Editing an antibody against a TusA family sulfurtransferase

The target is a sulfurtransferase TusA family protein from a Deltaproteobacteria bacterium: MSNSSPSSLPPTSWSPGDESLDLTGETCPFTFVRTRIALEALPIGGVLRVIVDHEPAVRNIPRSAREWGQEVLAVTVLAEQRWAIDLVRLVR

The starting antibody Fv, numbered sequentially along each chain, is: VH: QVQLVESGPALVKPTQTLTLTCSFSGFSLSNGSMAVSWIRQPPGKALEWLALIDWKDEKSYSSSLKTRLTISKDTSKSQVVLTMTNMDPVDTATYYCARAIRPRRRGPWFFSLWGRGTLVTVSS VL: QPVLTQPPSASGTPGQRVTISCSGSSSYIGGNEISWYQQVPGTAPKLLIYGDSSRPSGVPDRFSGSKSATSASLAISGLQSEDEADYYCAAWGNSLDRVAVFGGGTKLTVL

The two are predicted to dock like this:
């Protein structure tokens, strides 16, 4: 029964800084500018959750990420006017 | 395009060792935060997870089958290999490889994309 | 010893809302993140829901996931004939072994 996990179960919430970017209160074009910077800071294969409350970003970030060659894993409604956009870095 | 394709023998005799290869493209296991996993499904039955190997070469195995399983990778060839010893007719199943991703650090793996599977029949 | 329990079958008529449950201990359900997979007969499984409620690109918005301490649910609204498939919940259990666990699967029939 050796296990490298510090607990029996993984945490259920997203951690700031490493894997999520809170862009609530931001509008285009800053939503994608900040998304690009954060995704470029991850290793190839890394996953980033971007939180937005600006509805146009829900369409614009996925479109721009795909045009860049990254993977859009999901867009999730978290609450009224609050979305999570999960991105995978596939390319430089 | 992210793809995974399983290859290996369609027929194996009891007691023989099964070797399956997962060839993948569109992502890398040399760095990042991805993994490849093997899952099997006997005809008409439920999915059963077998093993996973991640980009750091950390390996996980089904508790009930771990003495029979070995998983390895060759990142330069974009391949993951599963070996299962002492095959028995009850091991007849479709074997899938899948890309696993972990959206949260230290969070759970999810099987984001699956190969089409390869049927392995174990019979004399 | 099933860690995750699903009803073996479910049914509905086109247009209805159907819910498929996945039950287990709070350590595997409430303290974890549940994923759901759809398997159309004769095809490979496909990720339908991850992280309890996140829907991958390409999955219709009539599929939704939710969770409580000991149960996860997959809901399908506006049921369509193409939704006839097997549905599996899964968790990545890190109790003692860091393993994945699938439920037994639910065969959904569209009447």
């Amino acid at each position: 029964m050796s296990n490298s996990s510090p607990s029996s179960l993984p945490p259920t919430s997203w951690s700031p800084g490493d894997e999520s970017l809170d862009l609530t209160g931001e509008t285009c074009p800053f939503t994608f500018v900040r998304t690009r910077i954060a995704l470029e800071a991850l290793p190839i294969g890394g996953v980033l959750r971007v939180i937005v409350d600006h509805e146009p970003a829900v369409r614009n970030i996925p479109r721009s990420a795909r045009e860049w060659g990254q993977e859009v894993l999901a867009v999730t409604v978290l609450a009224e006017q609050r979305w999570a956009i999960d991105l995978v870095r596939l390319v430089r | 395009q992210v793809q995974l394709v399983e290859s290996g023998p369609a027929l194996v005799k009891p007691t023989q060792t099964l070797t399956l290869t997962c060839s993948f493209s569109g992502f890398s296991l040399s760095n990042g935060s991805m993994a490849v996993s093997w899952i099997r499904q006997p005809p008409g039955k439920a999915l059963e997870w077998l093993a996973l190997i991640d980009w750091k070469d950390e390996k996980s195995y089904s508790s009930s089958l771990k003495t029979r399983l070995t998983i390895s990778k060759d990142t330069s060839k974009s391949q993951v290999v599963l070996t299962m010893t002492n095959m028995d007719p009850v091991d007849t199943a479709t074997y899938y490889c899948a890309r696993a991703i972990r959206p949260r650090r230290r969070g759970p793996w999810f099987f984001s994309l699956w190969g089409r599977g390869t049927l392995v029949t174990v019979s004399s | 010893q099933p860690v995750l329990t699903q009803p073996p079958s479910a049914s509905g008529t086109p247009g209805q809302r159907v819910t498929i449950s996945c039950s287990g201990s709070s350590s595997y359900i409430g303290g974890n993140e549940i994923s759901w997979y759809q398997q159309v007969p004769g095809t490979a499984p496909k990720l339908l829901i991850y992280g309890d409620s996140s829907r991958p690109s390409g999955v219709p918005d009539r599929f939704s996931g939710s969770k409580s301490a000991t149960s996860a649910s997959l809901a399908i609204s506006g049921l369509q004939s193409e939704d006839e498939a097997d549905y599996y919940c899964a968790a990545w259990g890190n109790s003692l072994d860091r393993v994945a666990v699938f439920g037994g699967g639910t065969k959904l029939t569209v009447l």

All structures and binding effects here are computed predictions, not measurements.

Is the pairing of VH Ser33Asn and VL Pro56Val beneficial, detrimental or neutral? Beneficial, by prediction, and this variant becomes the baseline. In CDR-H1, Ser33 hydrogen-bonds to the backbone of target Gly45, while Asn33 only grazes Gly45 and Gly46. In CDR-L2, valine brushes target Leu73 and Ala74 just as proline does, and neighbouring VL Ser57 now rests against target Val72. These shifts don't clearly explain the gain, and neither edit can take the credit alone.

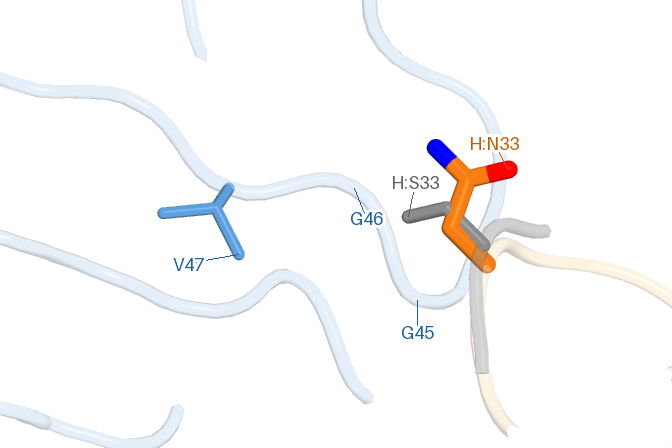
VH Ser33Asn beside target Gly45, Gly46 and Val47, with the old side chain gray, the new one orange and target residues blue. In every panel, a dashed line is a polar contact in that particular model; some don't hold up in repeat predictions, and the text doesn't count them.

Are VL Gly30Arg and VL Asn32Val together harmful or helpful? Neither, according to the prediction, so the baseline stays. These CDR-L1 positions have no lasting contact with the target before or after, which may be why they accept such different side chains.

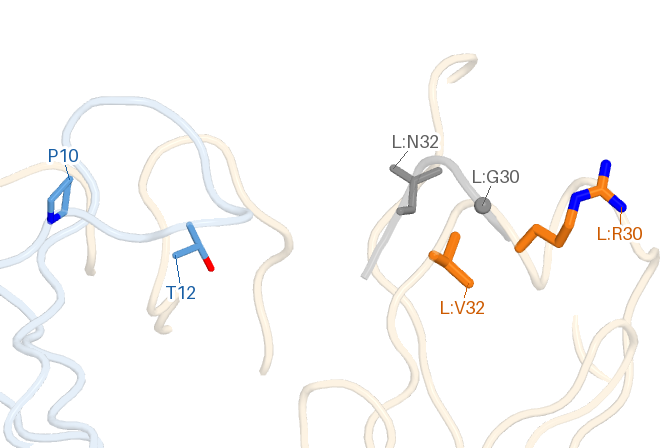
VL Gly30Arg and VL Asn32Val, with target Pro10 and Thr12.

Does combining VH Arg104Ser with VL Asn94Asp raise affinity? No, predicted affinity falls, and both edits are dropped. Arg104 in CDR-H3 lies against target Trp14 and Asp18, whereas serine makes a hydrogen bond to target Glu19. That bond may be poor compensation for a long, positive side chain beside an aromatic ring and an acid. Position 94 in CDR-L3 holds no steady contact either way, but its new charge could also matter.

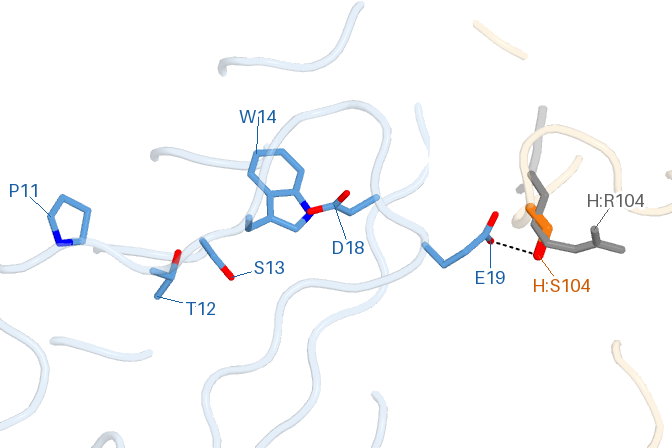
VH Arg104Ser with target Pro11 to Trp14, Asp18 and Glu19.

What's the likely effect of VH Arg99Glu? Likely a large loss in binding. Arg99 in CDR-H3 forms a salt bridge with Glu71 on a target strand, and with glutamate in its place the complex can no longer be modelled with confidence. Setting one negative charge against another would plausibly turn attraction into repulsion.

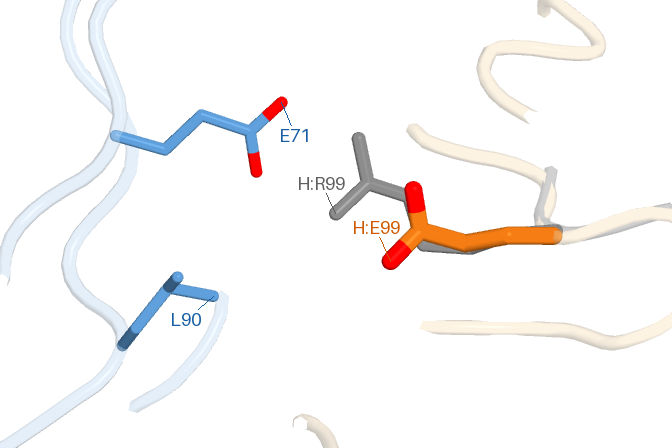
VH Arg99Glu laid onto the baseline's pose, with target Glu71 and Leu90.

Is binding preserved in the VL Ser57Met variant? Yes, essentially preserved in the prediction, and the baseline keeps serine. Methionine gives up serine's hydrogen bond to Arg66 on a target helix, stays against target Val72 and also reaches Val75. The backbone-to-backbone hydrogen bond with target Leu73 survives. Extra hydrophobic contact seems to offset the lost polar one.

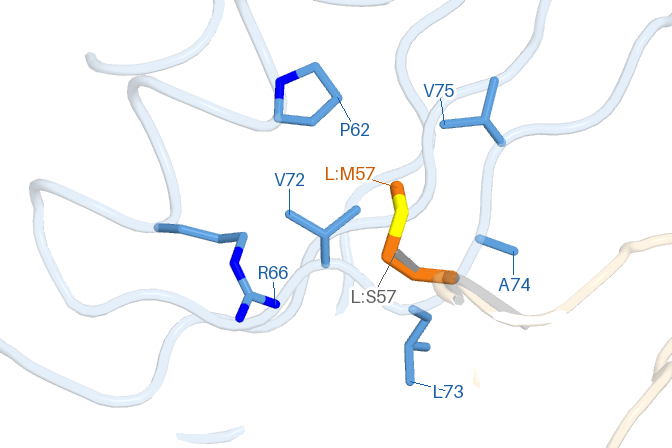
VL Ser57Met with target Pro62, Arg66 and Val72 to Val75.

Does the VH Arg99Ser variant outperform the baseline? No, it is predicted to bind far worse, and no reliable binding arrangement emerges. Serine is short and uncharged, so it cannot replace the salt bridge to target Glu71. It brings no repulsion either, which suggests that losing arginine is damaging in itself.

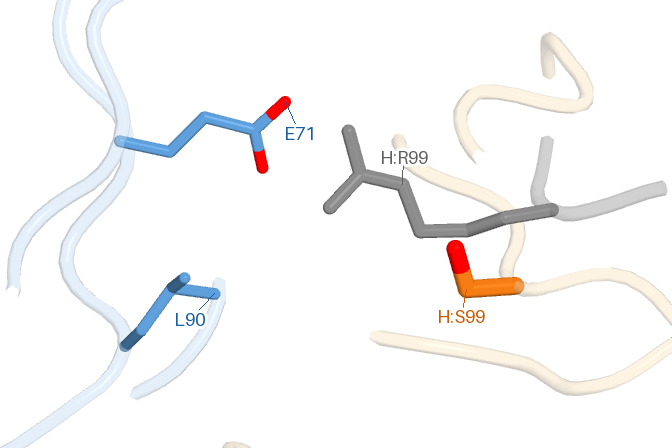
VH Arg99Ser with target Glu71 and Leu90.

Would VH Arg102Gln count as a benefit, a detriment or a neutral edit? Neutral, as modelled, and it is not kept. Arg102 in CDR-H3 only skims target Val47, and glutamine makes no stable contact. Elsewhere, VH Asn33 and VH Arg104 pick up hydrogen bonds to the backbone of target Gly45 and Ser13, respectively, without a net gain. Unlike Arg99, this arginine has no salt bridge to lose.

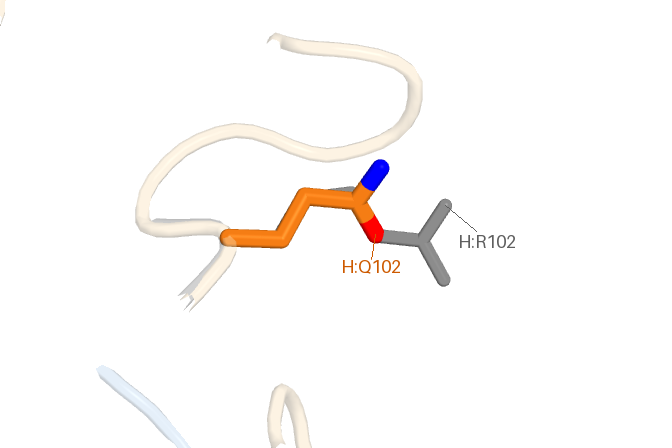
VH Arg102Gln, with no target residue close enough to be drawn.

Do VH Asn31Ile and VL Tyr50Lys together harm or help? They are predicted to do great harm, leaving the antibody's placement uncertain. Asn31 in CDR-H1 only lightly touches target Ile44 in the baseline. Tyr50, a framework residue, does much more: it lies on target Leu73 and Ala74 and hydrogen-bonds to Asp86. Lysine could in principle pair with that acid but lacks a ring to cover the hydrophobic patch. It is the likelier culprit, though the pair leaves that open.

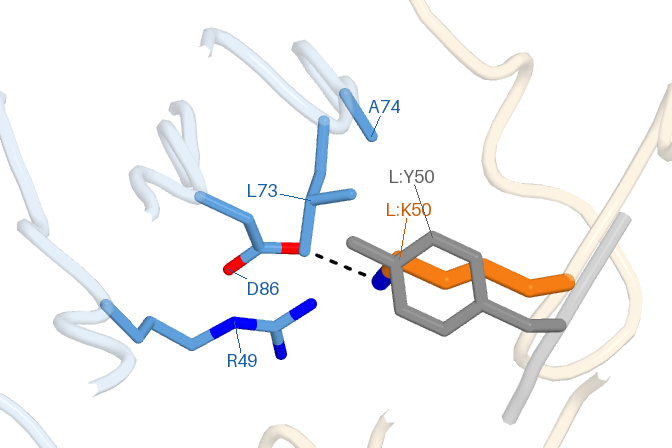
VL Tyr50Lys with target Arg49, Leu73, Ala74 and Asp86.

Is there affinity to gain from VH Trp55Tyr with VL Ser54Val? Yes, predicted affinity improves, and both join the baseline. Neither aromatic residue at position 55 in CDR-H2 steadily engages the target. In CDR-L2, Ser54 hydrogen-bonds to target Thr76, while valine trades that for glancing contacts with Arg49, Ala74, Thr76 and Asp86. A branched side chain may sit better on these strands, but the contacts are faint and the two edits cannot be separated.

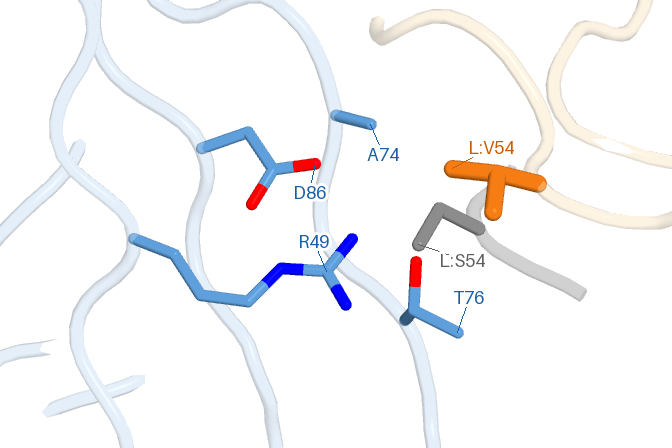
VL Ser54Val with target Arg49, Ala74, Thr76 and Asp86.

What should we expect from VH Asn33Ala plus VH Arg106Gly? Likely weaker binding, so neither is adopted. In the current baseline Asn33 sits against target Val47, whereas alanine merely brushes Ile44, Gly45 and Gly46. VH Ser30 loses its hydrogen bond to the target's Ile44 backbone, and VH Asn31 loses contact with target Pro43. New contacts from VH Ile101 to target Val47 and Val88, and from VH Arg104 to target Trp14, apparently don't compensate. CDR-H1 may be loosening its hold, although glycine at position 106, which has no steady target contact, could also make CDR-H3 floppier.

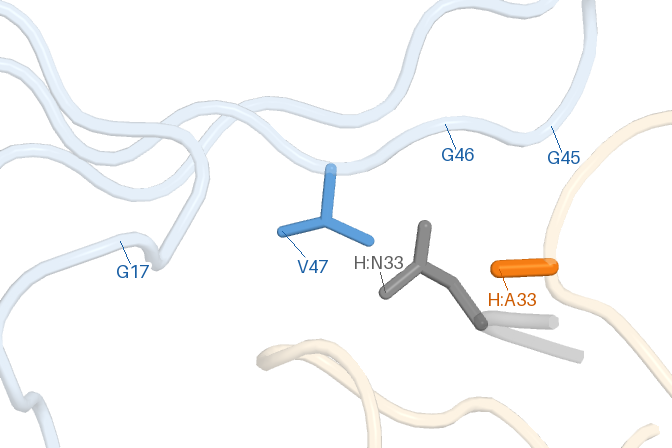
VH Asn33Ala with target Gly17, Gly45, Gly46 and Val47.

Does binding survive VH Ser30Thr combined with VL Trp92Ser? Yes, the prediction is about the same, and the baseline stands. Threonine retains a hydroxyl and, like serine, hydrogen-bonds to the backbone of target Ile44. Shrinking Trp92 in CDR-L3 is a bigger chemical change, but neither residue there has a persistent target contact.

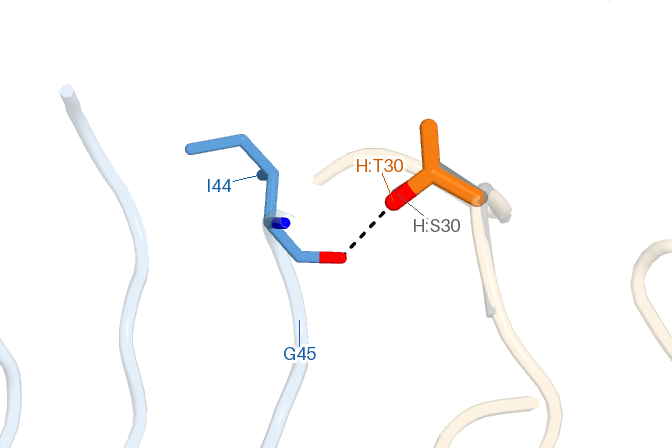
VH Ser30Thr with target Ile44 and Gly45, the old binder laid onto the new pose.

Is it fair to say that VH Pro103Met beats the baseline? It is: modelled binding improves, and methionine is carried forward. Proline in CDR-H3 hardly reaches target Val47, while methionine settles against both Val47 and Asp86. VH Val2 in the framework also gains contact with target Leu90. This edit comes alone, so the gain is its own, probably because a long, flexible, nonpolar side chain covers strand surface that proline leaves open.

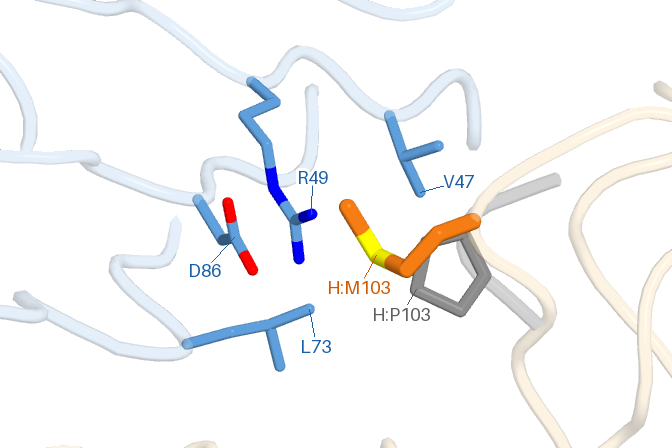
VH Pro103Met with target Val47, Arg49, Leu73 and Asp86.

Is VH Arg99Lys beneficial, detrimental or neutral? Strongly detrimental, by prediction. Lysine still forms the salt bridge with target Glu71, so the contacts don't explain the loss. Alongside the glutamate and serine variants, this suggests that positive charge is not enough, and that arginine's reach or its flat guanidinium group, which can donate several hydrogen bonds, matters too.

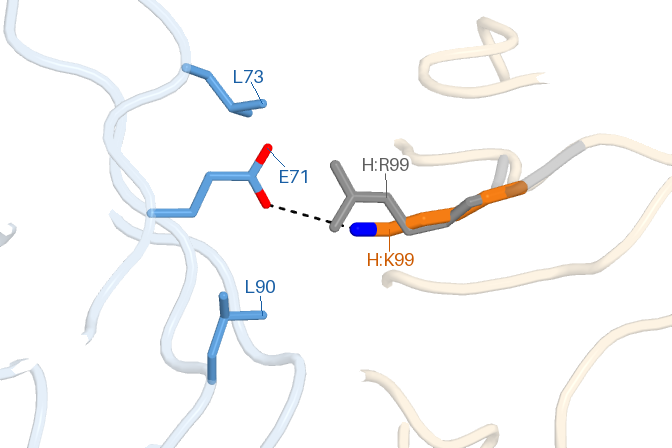
VH Arg99Lys with target Glu71, Leu73 and Leu90.

Is VL Val56Glu harmful or helpful? Very harmful, the prediction says, with no dependable structure for the complex. Valine, like the original proline, touches target Leu73 and Ala74 only lightly. Glutamate would put a charge beside those nonpolar side chains, where shedding its water is probably costly. Even a light contact can apparently restrict what a position accepts.

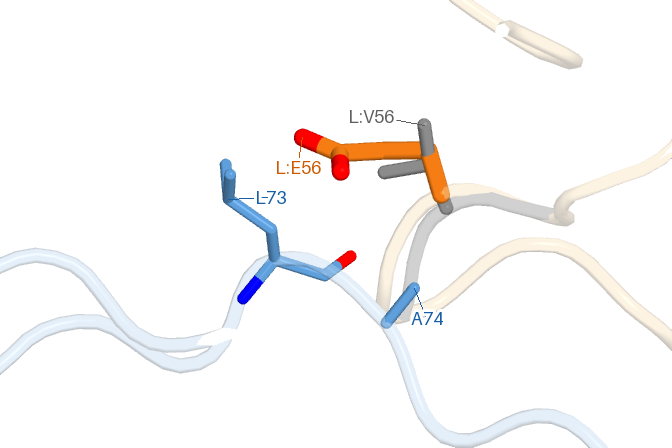
VL Val56Glu laid onto the baseline's pose, with target Leu73 and Ala74.

Do VH Asn31Thr and VL Ser57Leu add affinity? No, predicted affinity is about unchanged, and neither is kept. Asn31 now contacts target Pro43 and Gly45 and hydrogen-bonds to the backbone of Ile44 and Gly45; threonine retains only the Pro43 contact and the Ile44 bond. Leucine, much like methionine earlier, swaps the bond to target Arg66 for contact with Val72 and keeps the backbone bond to Leu73. VH Val2 also leaves target Leu90, and VH Ser30 loses its bond to target Ile44. The contacts that remain seem sufficient.

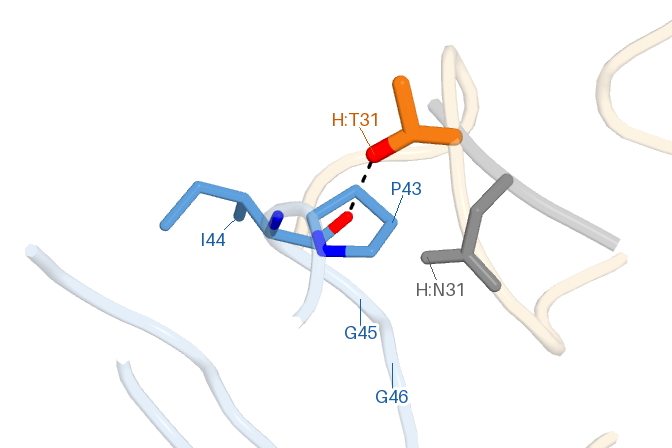
VH Asn31Thr with target Pro43, Ile44, Gly45 and Gly46.

What is VH Ile101Leu likely to do? Likely nothing much to binding, so isoleucine stays. Both residues rest on target Leu73 from CDR-H3. They are equally large and hydrophobic, and the position of the branch seems to matter little.

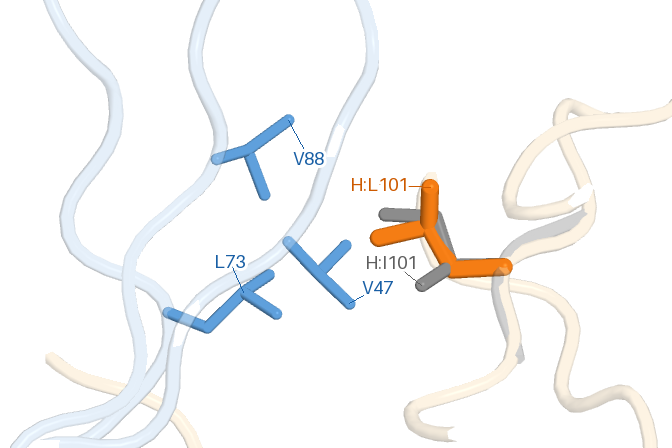
VH Ile101Leu with target Val47, Leu73 and Val88.

Is binding maintained with VH Arg99Tyr and VH Met103Asn? No, it is predicted to fall sharply, and the model finds no trustworthy fit. Tyrosine cannot reproduce the salt bridge to target Glu71, and asparagine is a shorter, polar substitute for the methionine on target Val47 and Asp86. Given the other position 99 variants, losing arginine could account for everything, so asparagine's own effect is unknown.

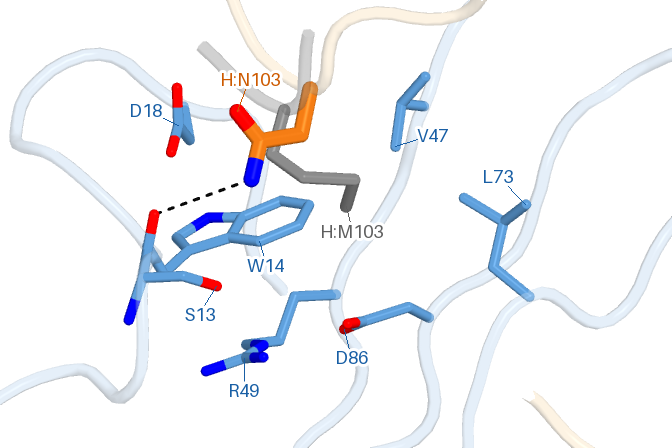
VH Met103Asn with target Ser13, Trp14, Asp18, Val47, Arg49, Leu73 and Asp86.

Does a variant with VH Ile101Thr and VL Tyr50Ser do better than the baseline? No, its computed binding is far worse. Threonine only grazes target Val47 and Leu73, where isoleucine makes firm contact with Leu73. Serine loses tyrosine's hold on target Leu73, Ala74 and Asp86 altogether. Both edits withdraw hydrophobic bulk from Leu73, a plausible cause, though their shares can't be told apart.

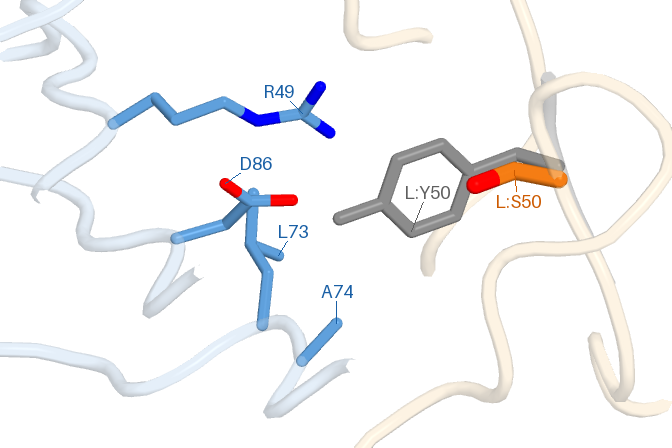
VL Tyr50Ser with target Arg49, Leu73, Ala74 and Asp86.

The best design carries VH Ser33Asn, Trp55Tyr and Pro103Met with VL Ser54Val and Pro56Val. It has a confidently modelled interface and is predicted to bind far better than the start.

Its sequence is: VH: QVQLVESGPALVKPTQTLTLTCSFSGFSLSNGNMAVSWIRQPPGKALEWLALIDYKDEKSYSSSLKTRLTISKDTSKSQVVLTMTNMDPVDTATYYCARAIRMRRRGPWFFSLWGRGTLVTVSS VL: QPVLTQPPSASGTPGQRVTISCSGSSSYIGGNEISWYQQVPGTAPKLLIYGDSVRVSGVPDRFSGSKSATSASLAISGLQSEDEADYYCAAWGNSLDRVAVFGGGTKLTVL

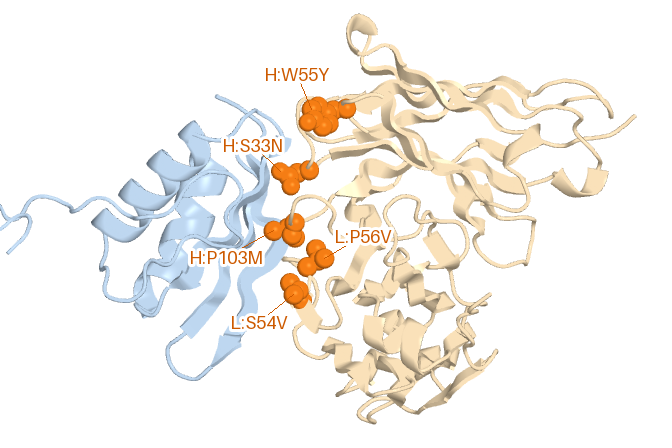
The final complex, with the target pale blue, the binder pale orange and side chains that differ from the start as orange spheres.

Against this target, the predictions favor arginine at VH 99, paired with target Glu71; even lysine is a poor substitute. Along the target's strands they favor hydrophobic cover: isoleucine or leucine at VH 101 on Leu73, methionine at VH 103 on Val47 and Asp86, and tyrosine at VL 50 on Leu73 and Ala74, with a hydrogen bond to Asp86. The case for that tyrosine rests on paired edits, as does the case for valine at VL 54 and 56.

Around target Pro43 to Val47, the favored design uses small polar side chains: serine or threonine at VH 30, asparagine or threonine at VH 31, and asparagine at VH 33, all able to hydrogen-bond to the target's backbone. VH Met34 adds contact with target Gly45 and Val88. VL 57 bonds to target Leu73 through its backbone and accepts serine, methionine or leucine. The predictions argue against replacing VH Arg99, placing an acid at VL 56, or stripping away the nonpolar side chains that cover target Leu73.